Scientist: The target is the tail completion protein, with this sequence: MSKRLDVLKALTAHLEGITPENGYKHNLSRRVFRGRTRFGADKMTNLPMLSILESKAPDFGMPADEENTVRLDEWILLVQGWAKDDPINPTDPVYLLAAEVEARLGMLTVLDENGSPIYPGVYRLGQKIAKLTLAQPVVRPPEEGLSDTSFFFLPIRVGIKTDLRNP

The starting design is an 85-residue minibinder: GEKEREIAELQQEIARLLQWQADLAQALKEFFVQSLDERFAHDHNPERKRRRNERARRRMEAWAAEQFADALNSLLQKLEDAENR

The predicted pose of the binder on its target:
């Protein structure tokens, strides 16, 4: 059993909750993928969509305590999102998509004034992760002749505690 | 002519793609190095900090390049085809 795959699946399911039923403008039900990098050039794929990409070199985490059986690993993931360009303001759709993705991910960590999770049912993906930090999205600017889609990359940092007796 | 214009436009597209790769790489480097500095704030050995952060930056550069590799290879193939016509 891969703890990292479990985290990726939980993150996928959480992001697929970006739906009009849940108060979002976008509908990402069945549109969040893992490891797919070729959107926009494949006209068979419905937009908008997300792909969760992982670093092949997650070794930047260090032992939290070399004498303990628990390690805190930090795992950098890249959320890539694709949206069809607007004919007048091409990147507006991808900025709007990125904003809802940021808001949805924020649900995993936000606390009220008393330090209690505002969304306890999803907080830290049901304790599958120890922390989550978001960077700023990097949006690809409009480009004539390349495609009629834009994308963003949103780097996120996920903390995972690993019990070395049960990795 | 038309061939020379096509080649110049492809070269410009490649340059823009490389700039976006650099922007992503910079964001990743800053993000991960900040995480490492926070995690190892208690370690005051400057050489360990330098080596840890250098390794992190190198790996984030490589990861950013991987995200653009297919698009770059596609443009490079188009450029080669245009030059051979």
């Amino acid at each position: 059993m891969s703890k990292r795959l479990d985290v990726l699946k939980a993150l996928t399911a959480h992001l697929e909750g970006i739906t009009p039923e849940n108060g979002y403008k976008h509908n990402l039900s069945r549109r969040v993928f893992r490891g797919r990098t070729r959107f926009g050039a494949d006209k068979m794929t419905n937009l908008p969509m997300l792909s969760i990409l992982e670093s092949k070199a997650p070794d930047f985490g260090m032992p939290a305590d070399e004498e303990n059986t628990v390690r805190l690993d930090e795992w950098i993931l890249l959320v890539q999102g694709w949206a069809k360009d607007d004919p007048i303001n091409p990147t507006d759709p991808v900025y709007l998509l990125a904003a809802e993705v940021e808001a949805r991910l924020g649900m995993l960590t936000v606390l009220d004034e008393n330090g209690s999770p505002i969304y306890p049912g999803v907080y830290r993906l049901g304790q599958k992760i120890a922390k989550l930090t978001l960077a700023q999205p990097v949006v690809r600017p409009p480009e004539e002749g390349l495609s009629d889609t834009s994308f963003f990359f949103l780097p996120i940092r996920v903390g995972i505690k690993t019990d070395l007796r049960n990795p | 002519g038309e061939k020379e214009r096509e080649i110049a436009e492809l070269q410009q597209e490649i340059a823009r793609l490389l700039q976006w790769q650099a922007d992503l790489a910079q964001a990743l480097k800053e993000f991960f190095v900040q995480s490492l500095d926070e995690r190892f704030a208690h370690d005051h050995n400057p050489e360990r900090k330098r080596r840890r952060n250098e390794r992190a930056r190198r790996r984030m550069e490589a990861w950013a390049a991987e995200q653009f590799a297919d698009a770059l290879n596609s443009l490079l193939q188009k450029l080669e085809d245009a030059e051979n016509r």

Where do they meet?

Colleague: The structures and binding outcomes here are all computed, and none is measured. Two binder helices lie across the target's strands and neighbouring loops. The strands offer hydrophobic residues such as L53, I76, L78, F153 and P155, along with charged E74, R140 and R157. The loops contribute F39, F60 and L146, and acidic D59, E143 and E144.

Scientist: With the starting design as the parent sequence, what happens in a mutant with E13->Q, F32->A and Q67->I?

Colleague: Predicted binding is greatly improved, and this becomes the parent sequence. On helix 2, Q67 lies against target L78 and F153, whereas I67 meets target L53, plausibly a better match for a nonpolar surface. On helix 1, Q13 reaches target L146 and removes a negative charge near target E143 and E144. A32 keeps the contact with target F60 but gives up I76. Binder D23 also gains a salt bridge to target R140. No single substitution can take the credit.

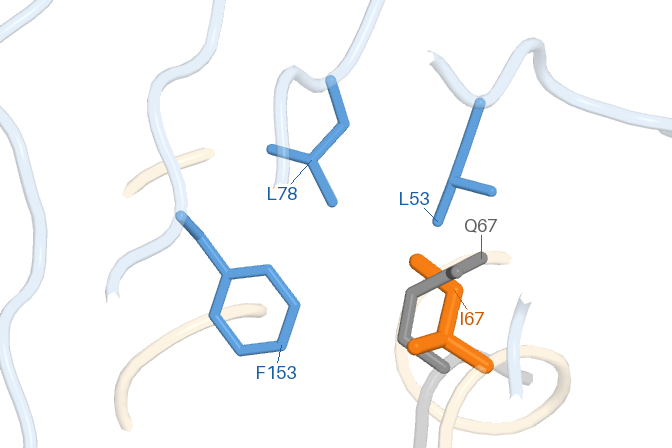
Q67->I is shown with the old side chain in gray, the new one in orange, and target L53, L78 and F153 in blue. Only one of the repeated predictions is pictured each time, with dashes for its possible hydrogen bonds; some don't hold up in repeat predictions, and the text doesn't count them.

Scientist: What about R16->K, D23->E and A32->V, all on helix 1?

Colleague: Predicted binding is essentially unchanged, so the parent sequence stays. K16 touches target E143 and L146 as the arginine does, and forms a salt bridge with E143. E23 preserves the bridge to target R140, and V32 trades target F60 for I76. Each substitution conserves charge or nonpolar character, which may explain the tolerance.

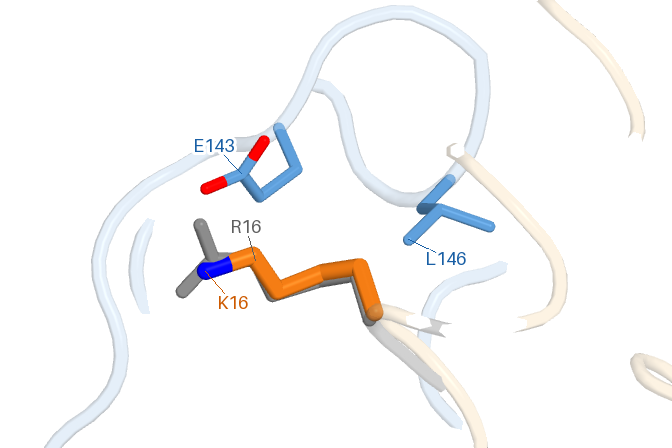
R16->K is shown beside target E143 and L146.

Scientist: And R55->N, on helix 2?

Colleague: It makes no real difference to predicted binding and is not kept. Neither arginine nor asparagine holds a lasting contact with the target in this background, so there seems little to lose or gain.

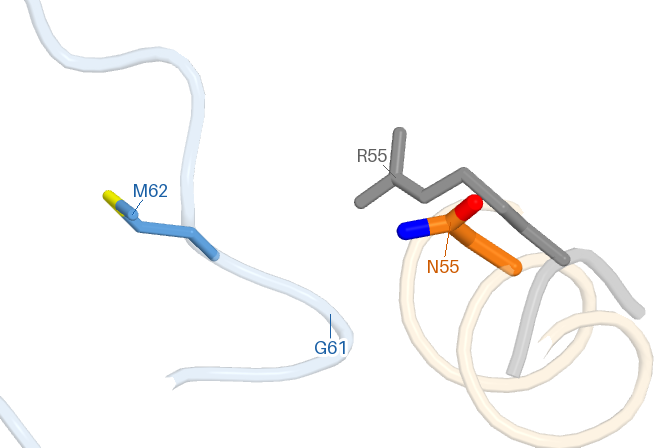
R55->N appears with target G61 and M62.

Scientist: How does a mutant with Q13->F, L36->W and F68->W fare?

Colleague: It is predicted to destabilize the complex severely, and is dropped. Binder position 13 switches from target L146 to F39, while W36 meets target F60 as leucine does. On helix 2, W68 adds target F151 to the existing F39 and F153 contacts. Meanwhile, binder R16 and W20 lose target L146, and binder S35 loses its hydrogen bond to target E74. The larger rings may disturb their neighbours, though their effects cannot be separated.

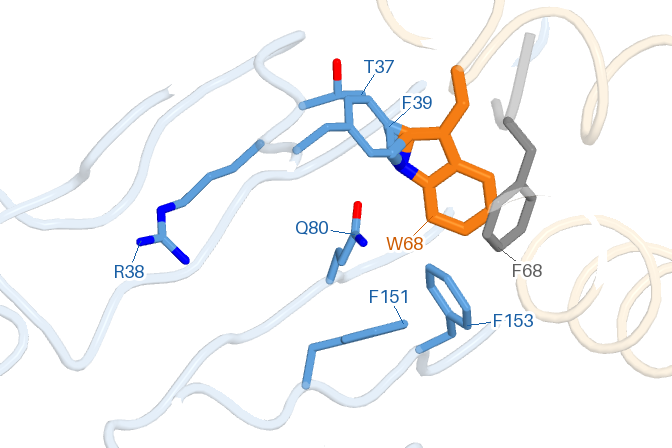
F68->W is drawn among target residues including F39, F151 and F153.

Scientist: What does S35->G do on helix 1?

Colleague: Predicted binding is improved, and G35 joins the parent sequence. Serine rests against target F60 and R157 and hydrogen-bonds to E74 and R157, while glycine only grazes those charged residues. The contacts do not explain the gain, and glycine usually makes a helix less stable.

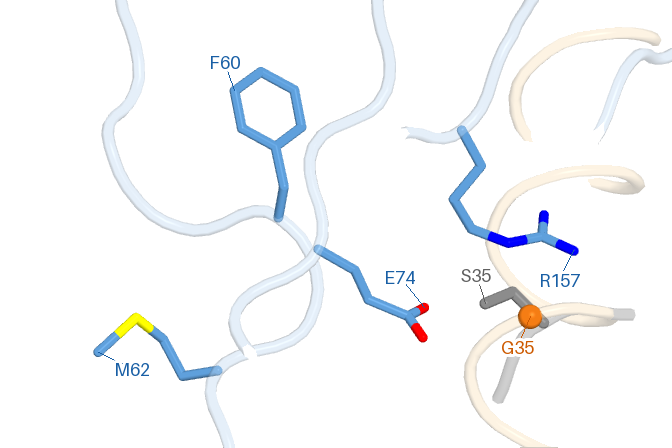
S35->G is shown with target F60, M62, E74 and R157.

Scientist: Suppose F31->N, R59->L and F68->I come together.

Colleague: Predicted binding is sharply reduced, and the parent sequence stands. F31, on helix 1, sits in a strand patch formed by target I76, T133 to A135, and P155 to R157. Asparagine adds a hydrogen bond to R157 but loses I76, T133, L134 and I156. On helix 2, L59 gives up the salt bridge to target D59, and I68 loses target F39. Reduced hydrophobic burial is a likely contributor.

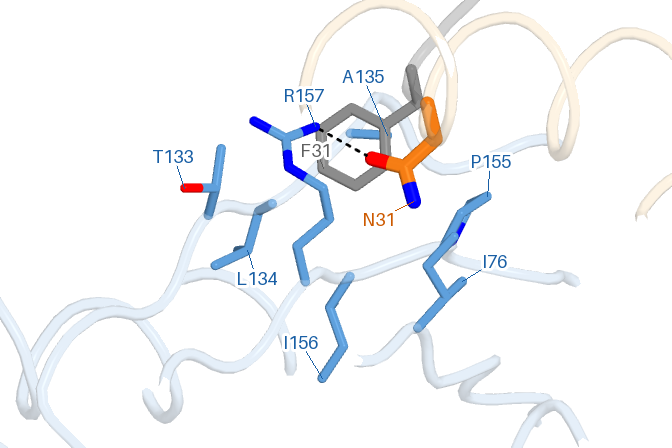
F31->N appears with target residues including I76, A135, P155 and R157.

Scientist: What comes of L24->I, on helix 1?

Colleague: The complex is predicted to be about as stable as before, so L24 stays. Leucine touches target L78 and F153, and isoleucine retains only F153. This position apparently tolerates a differently branched hydrophobic side chain.

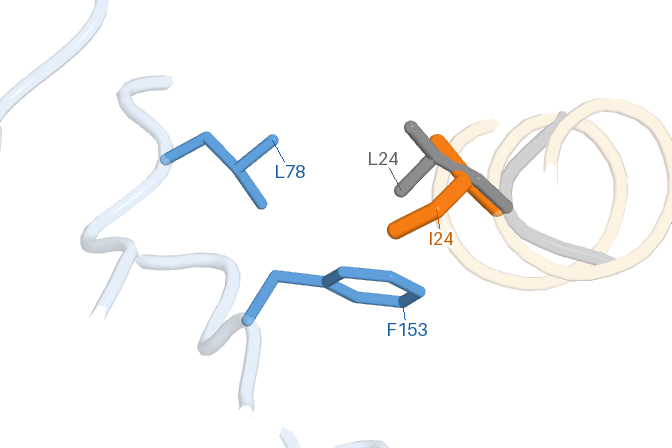
L24->I is drawn beside target L78 and F153.

Scientist: And F31->M with R39->H?

Colleague: That pair is predicted to destabilize the complex and is not carried forward. M31 reaches the same target residues as phenylalanine but lacks its backbone hydrogen bond to target R157. Further along helix 1, H39 hydrogen-bonds to the backbone of target M62, where arginine bonds to that of L72. A flexible methionine may fill the patch less well than a ring, but either substitution could be responsible.

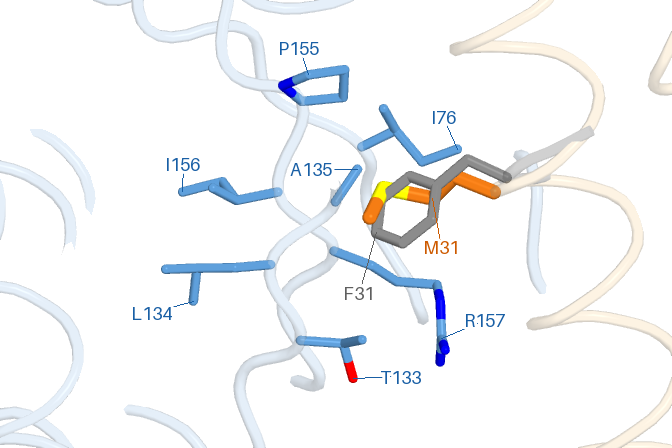
F31->M is shown with target I76, T133 to A135, and P155 to R157.

Scientist: How about E66->D, on helix 2?

Colleague: Predicted binding stays level, and E66 is retained. Both acidic side chains merely brush target K56, so shortening one probably matters little. Binder I67 picks up target F153, without evident benefit.

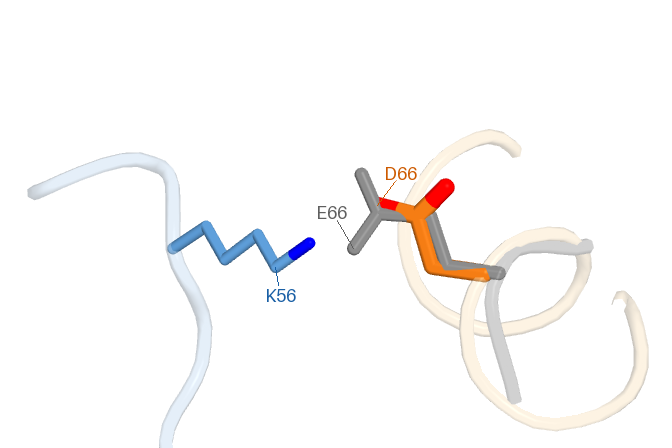
E66->D appears next to target K56.

Scientist: What is the outcome of F31->Y alone?

Colleague: Predicted binding is reduced, so phenylalanine stays. Tyrosine keeps most of the patch contacts and adds hydrogen bonds to target T133 and the backbones of T133 and R157. Presumably those bonds do not repay the cost of fitting in a hydroxyl and stripping away its water. Here the loss can be assigned to position 31 itself.

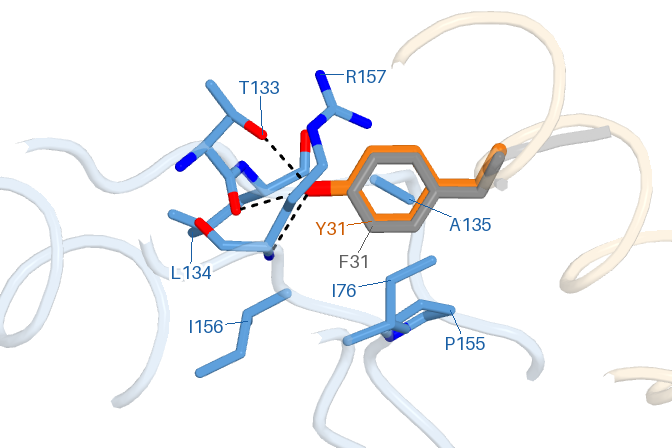
F31->Y is drawn with target residues including T133, P155 and R157.

Scientist: What about L36->Y and R39->K, both on helix 1?

Colleague: Together they leave predicted binding much the same, and neither is kept. L36 has no persistent partner in this parent sequence, while Y36 reaches target D59. K39 moves a hydrogen bond from the backbone of target L72 to that of F60. This end of the helix seems to accept alternative contacts.

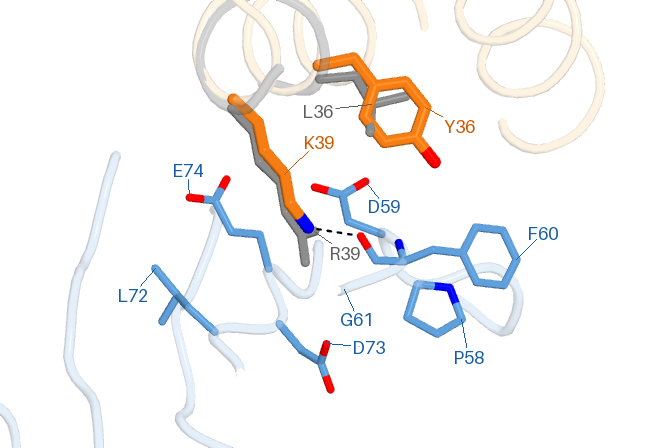
R39->K and L36->Y are shown with target residues including D59, F60 and L72.

Scientist: And the mutant with F40->Y and I67->L?

Colleague: No appreciable change in binding is predicted, so the parent sequence holds. On helix 1, position 40 shifts from target P63 to M62. Leucine at 67 meets target L53 just as isoleucine does, suggesting that either aliphatic side chain suits that spot.

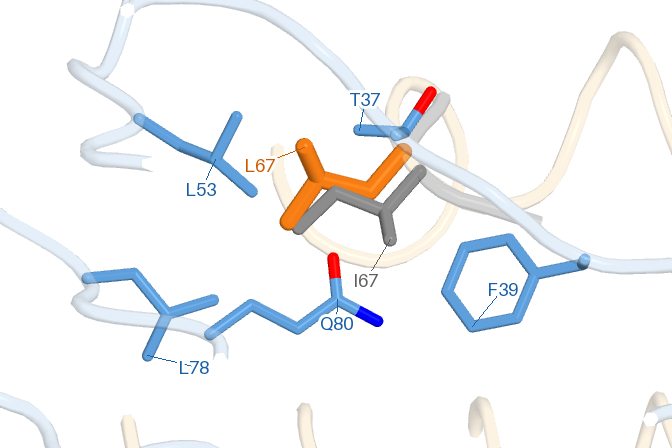
I67->L appears among target residues including F39, L53 and L78.

Scientist: What happens with L36->T?

Colleague: Predicted binding is effectively unchanged, and L36 remains. Neither side chain engages the target consistently, which fits a tolerant position. Binder R59 gains a hydrogen bond to the backbone of target A57, with no apparent payoff.

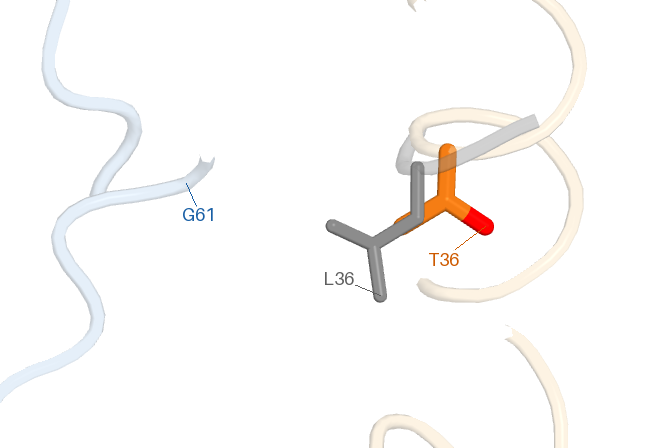
L36->T is drawn with target G61.

Scientist: How does F68->I do by itself?

Colleague: It is predicted to destabilize the complex, so F68 stays. Phenylalanine lies against target F39, whereas isoleucine loses that contact and only skims target L146. New contacts elsewhere, including binder W20 with target F153, do not compensate. The aromatic pairing seems valuable, and its loss may account for part of the decline in the earlier mutant containing I68.

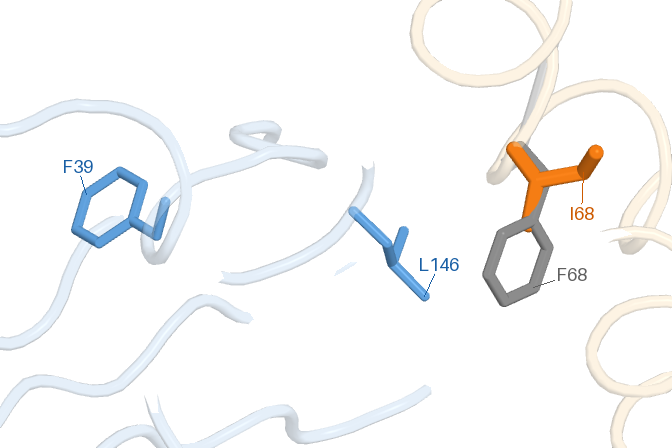
F68->I is shown beside target F39 and L146.

Scientist: What about combining F31->V, E66->V and I67->Y?

Colleague: Predicted binding is reduced, and none of them is adopted. The small V31 retains only target I76 and R157 from its patch, and V66 loses a faint contact with target K56. Y67 spreads beyond target L53 to T37, F39 and F153, and hydrogen-bonds to Q80. That wider footprint may be outweighed by the poorly filled patch at 31, though the individual effects are unresolved.

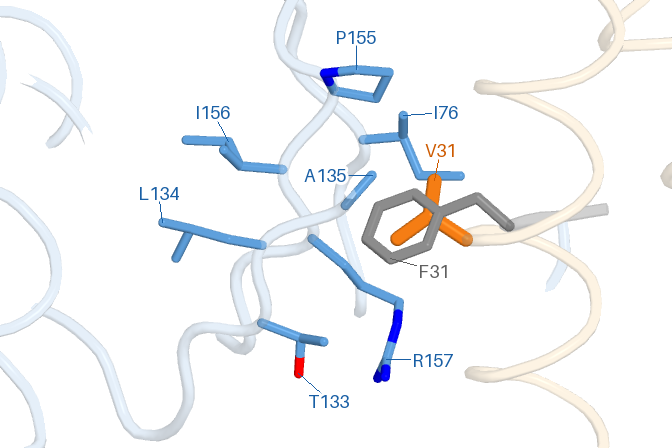
F31->V appears with target residues including I76, A135 and R157.

Scientist: And F31->H, R59->K and F68->I?

Colleague: A large drop in binding is predicted, leaving the parent sequence in place. H31 forms hydrogen bonds with target T133 and R157 but loses I76 and L134. K59 replaces the salt bridge to target D59 with a bond to its backbone, and I68 leaves target F39. Binder R16 also loses its bridge to target E143. I68 is unfavorable alone, and a polar ring at 31 plausibly adds to the cost.

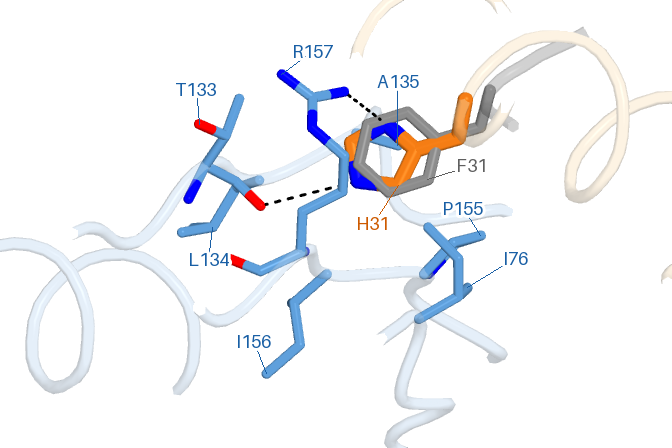
F31->H is drawn with target residues including I76, T133, L134 and R157.

Scientist: What do E9->K and R59->E do?

Colleague: They are predicted to stabilize the complex, and both enter the parent sequence. On helix 1, E9 has no stable partner, while K9 forms a salt bridge with target E144. E59 keeps target A57 but loses the bridge to D59. Binder Q13 gains a hydrogen bond to the backbone of target E144, and binder A56 meets target F60. A positive charge beside the acidic loop is a plausible explanation, but neither reversal is seen alone.

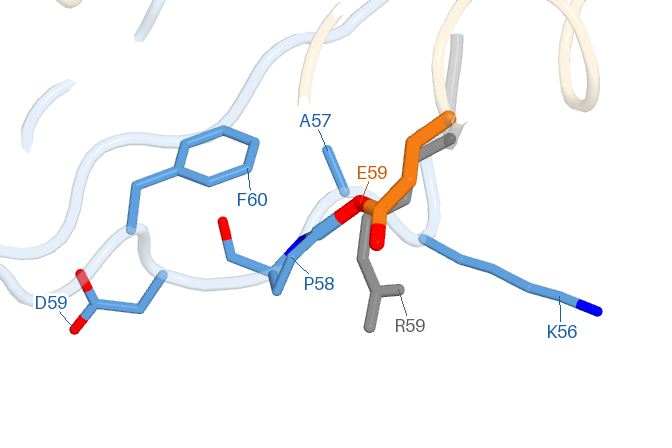
R59->E is shown with target residues including A57, D59 and F60.

Scientist: How about W20->E, on helix 1?

Colleague: Predicted binding is reduced, so tryptophan is kept. W20 spans target F39, R140, E143, L146 and F151. Glutamate forms a salt bridge with R140 but otherwise retains only F151. Binder K9, Q13 and R16 also lose contacts with the target loop around E144. The broad ring probably helps seat that loop in a way a charge pair cannot.

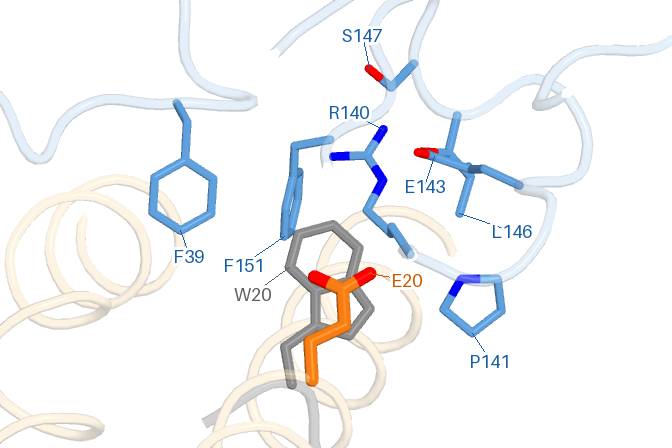
W20->E appears among target residues including F39, R140, L146 and F151.

Scientist: Which design ranks best overall?

Colleague: The one carrying E9->K, E13->Q, F32->A, S35->G, R59->E and Q67->I. Its predicted binding is greatly improved over the start, and its interface is modelled with confidence. Its sequence is: GEKEREIAKLQQQIARLLQWQADLAQALKEFAVQGLDERFAHDHNPERKRRRNERARREMEAWAAEIFADALNSLLQKLEDAENR

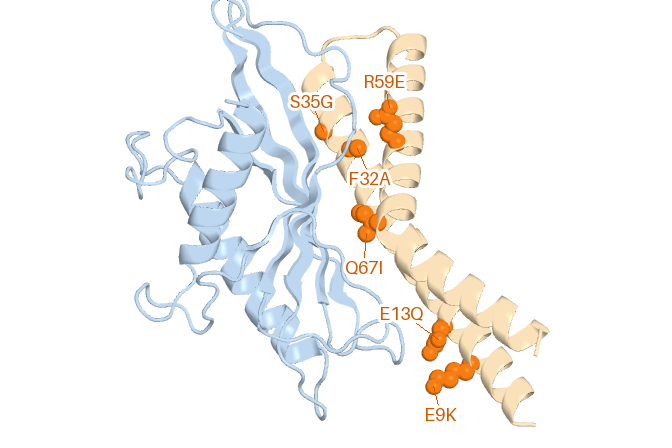
The whole final complex is shown with the target in pale blue, the binder in pale orange, and side chains that differ from the start as orange spheres.

Scientist: So what does this target want from a binder?

Colleague: The predictions favor aromatic anchors: binder F31 in the strand patch around target P155, binder W20 against target R140 and the adjoining loop, and binder F68 against target F39. Single substitutions support each of these. Binder W63 also covers much of the strand surface, though no mutant probes it.

Around those anchors, they favor glycine at binder position 35. On evidence from combined substitutions, they also favor an aliphatic residue at 67, a small nonpolar one at 32, glutamate at 59, and lysine at 9 with neutral glutamine at 13 facing the target's acidic loop. Binder positions 24, 55 and 66 tolerate the substitutions seen, and 36 accepts threonine or tyrosine.

They argue against shrinking the anchors, adding polar groups at 31, or introducing bulky rings at 13, 36 and 68 together. At the anchors, an extra hydrogen bond or salt bridge is not predicted to make up for a well-fitted aromatic side chain.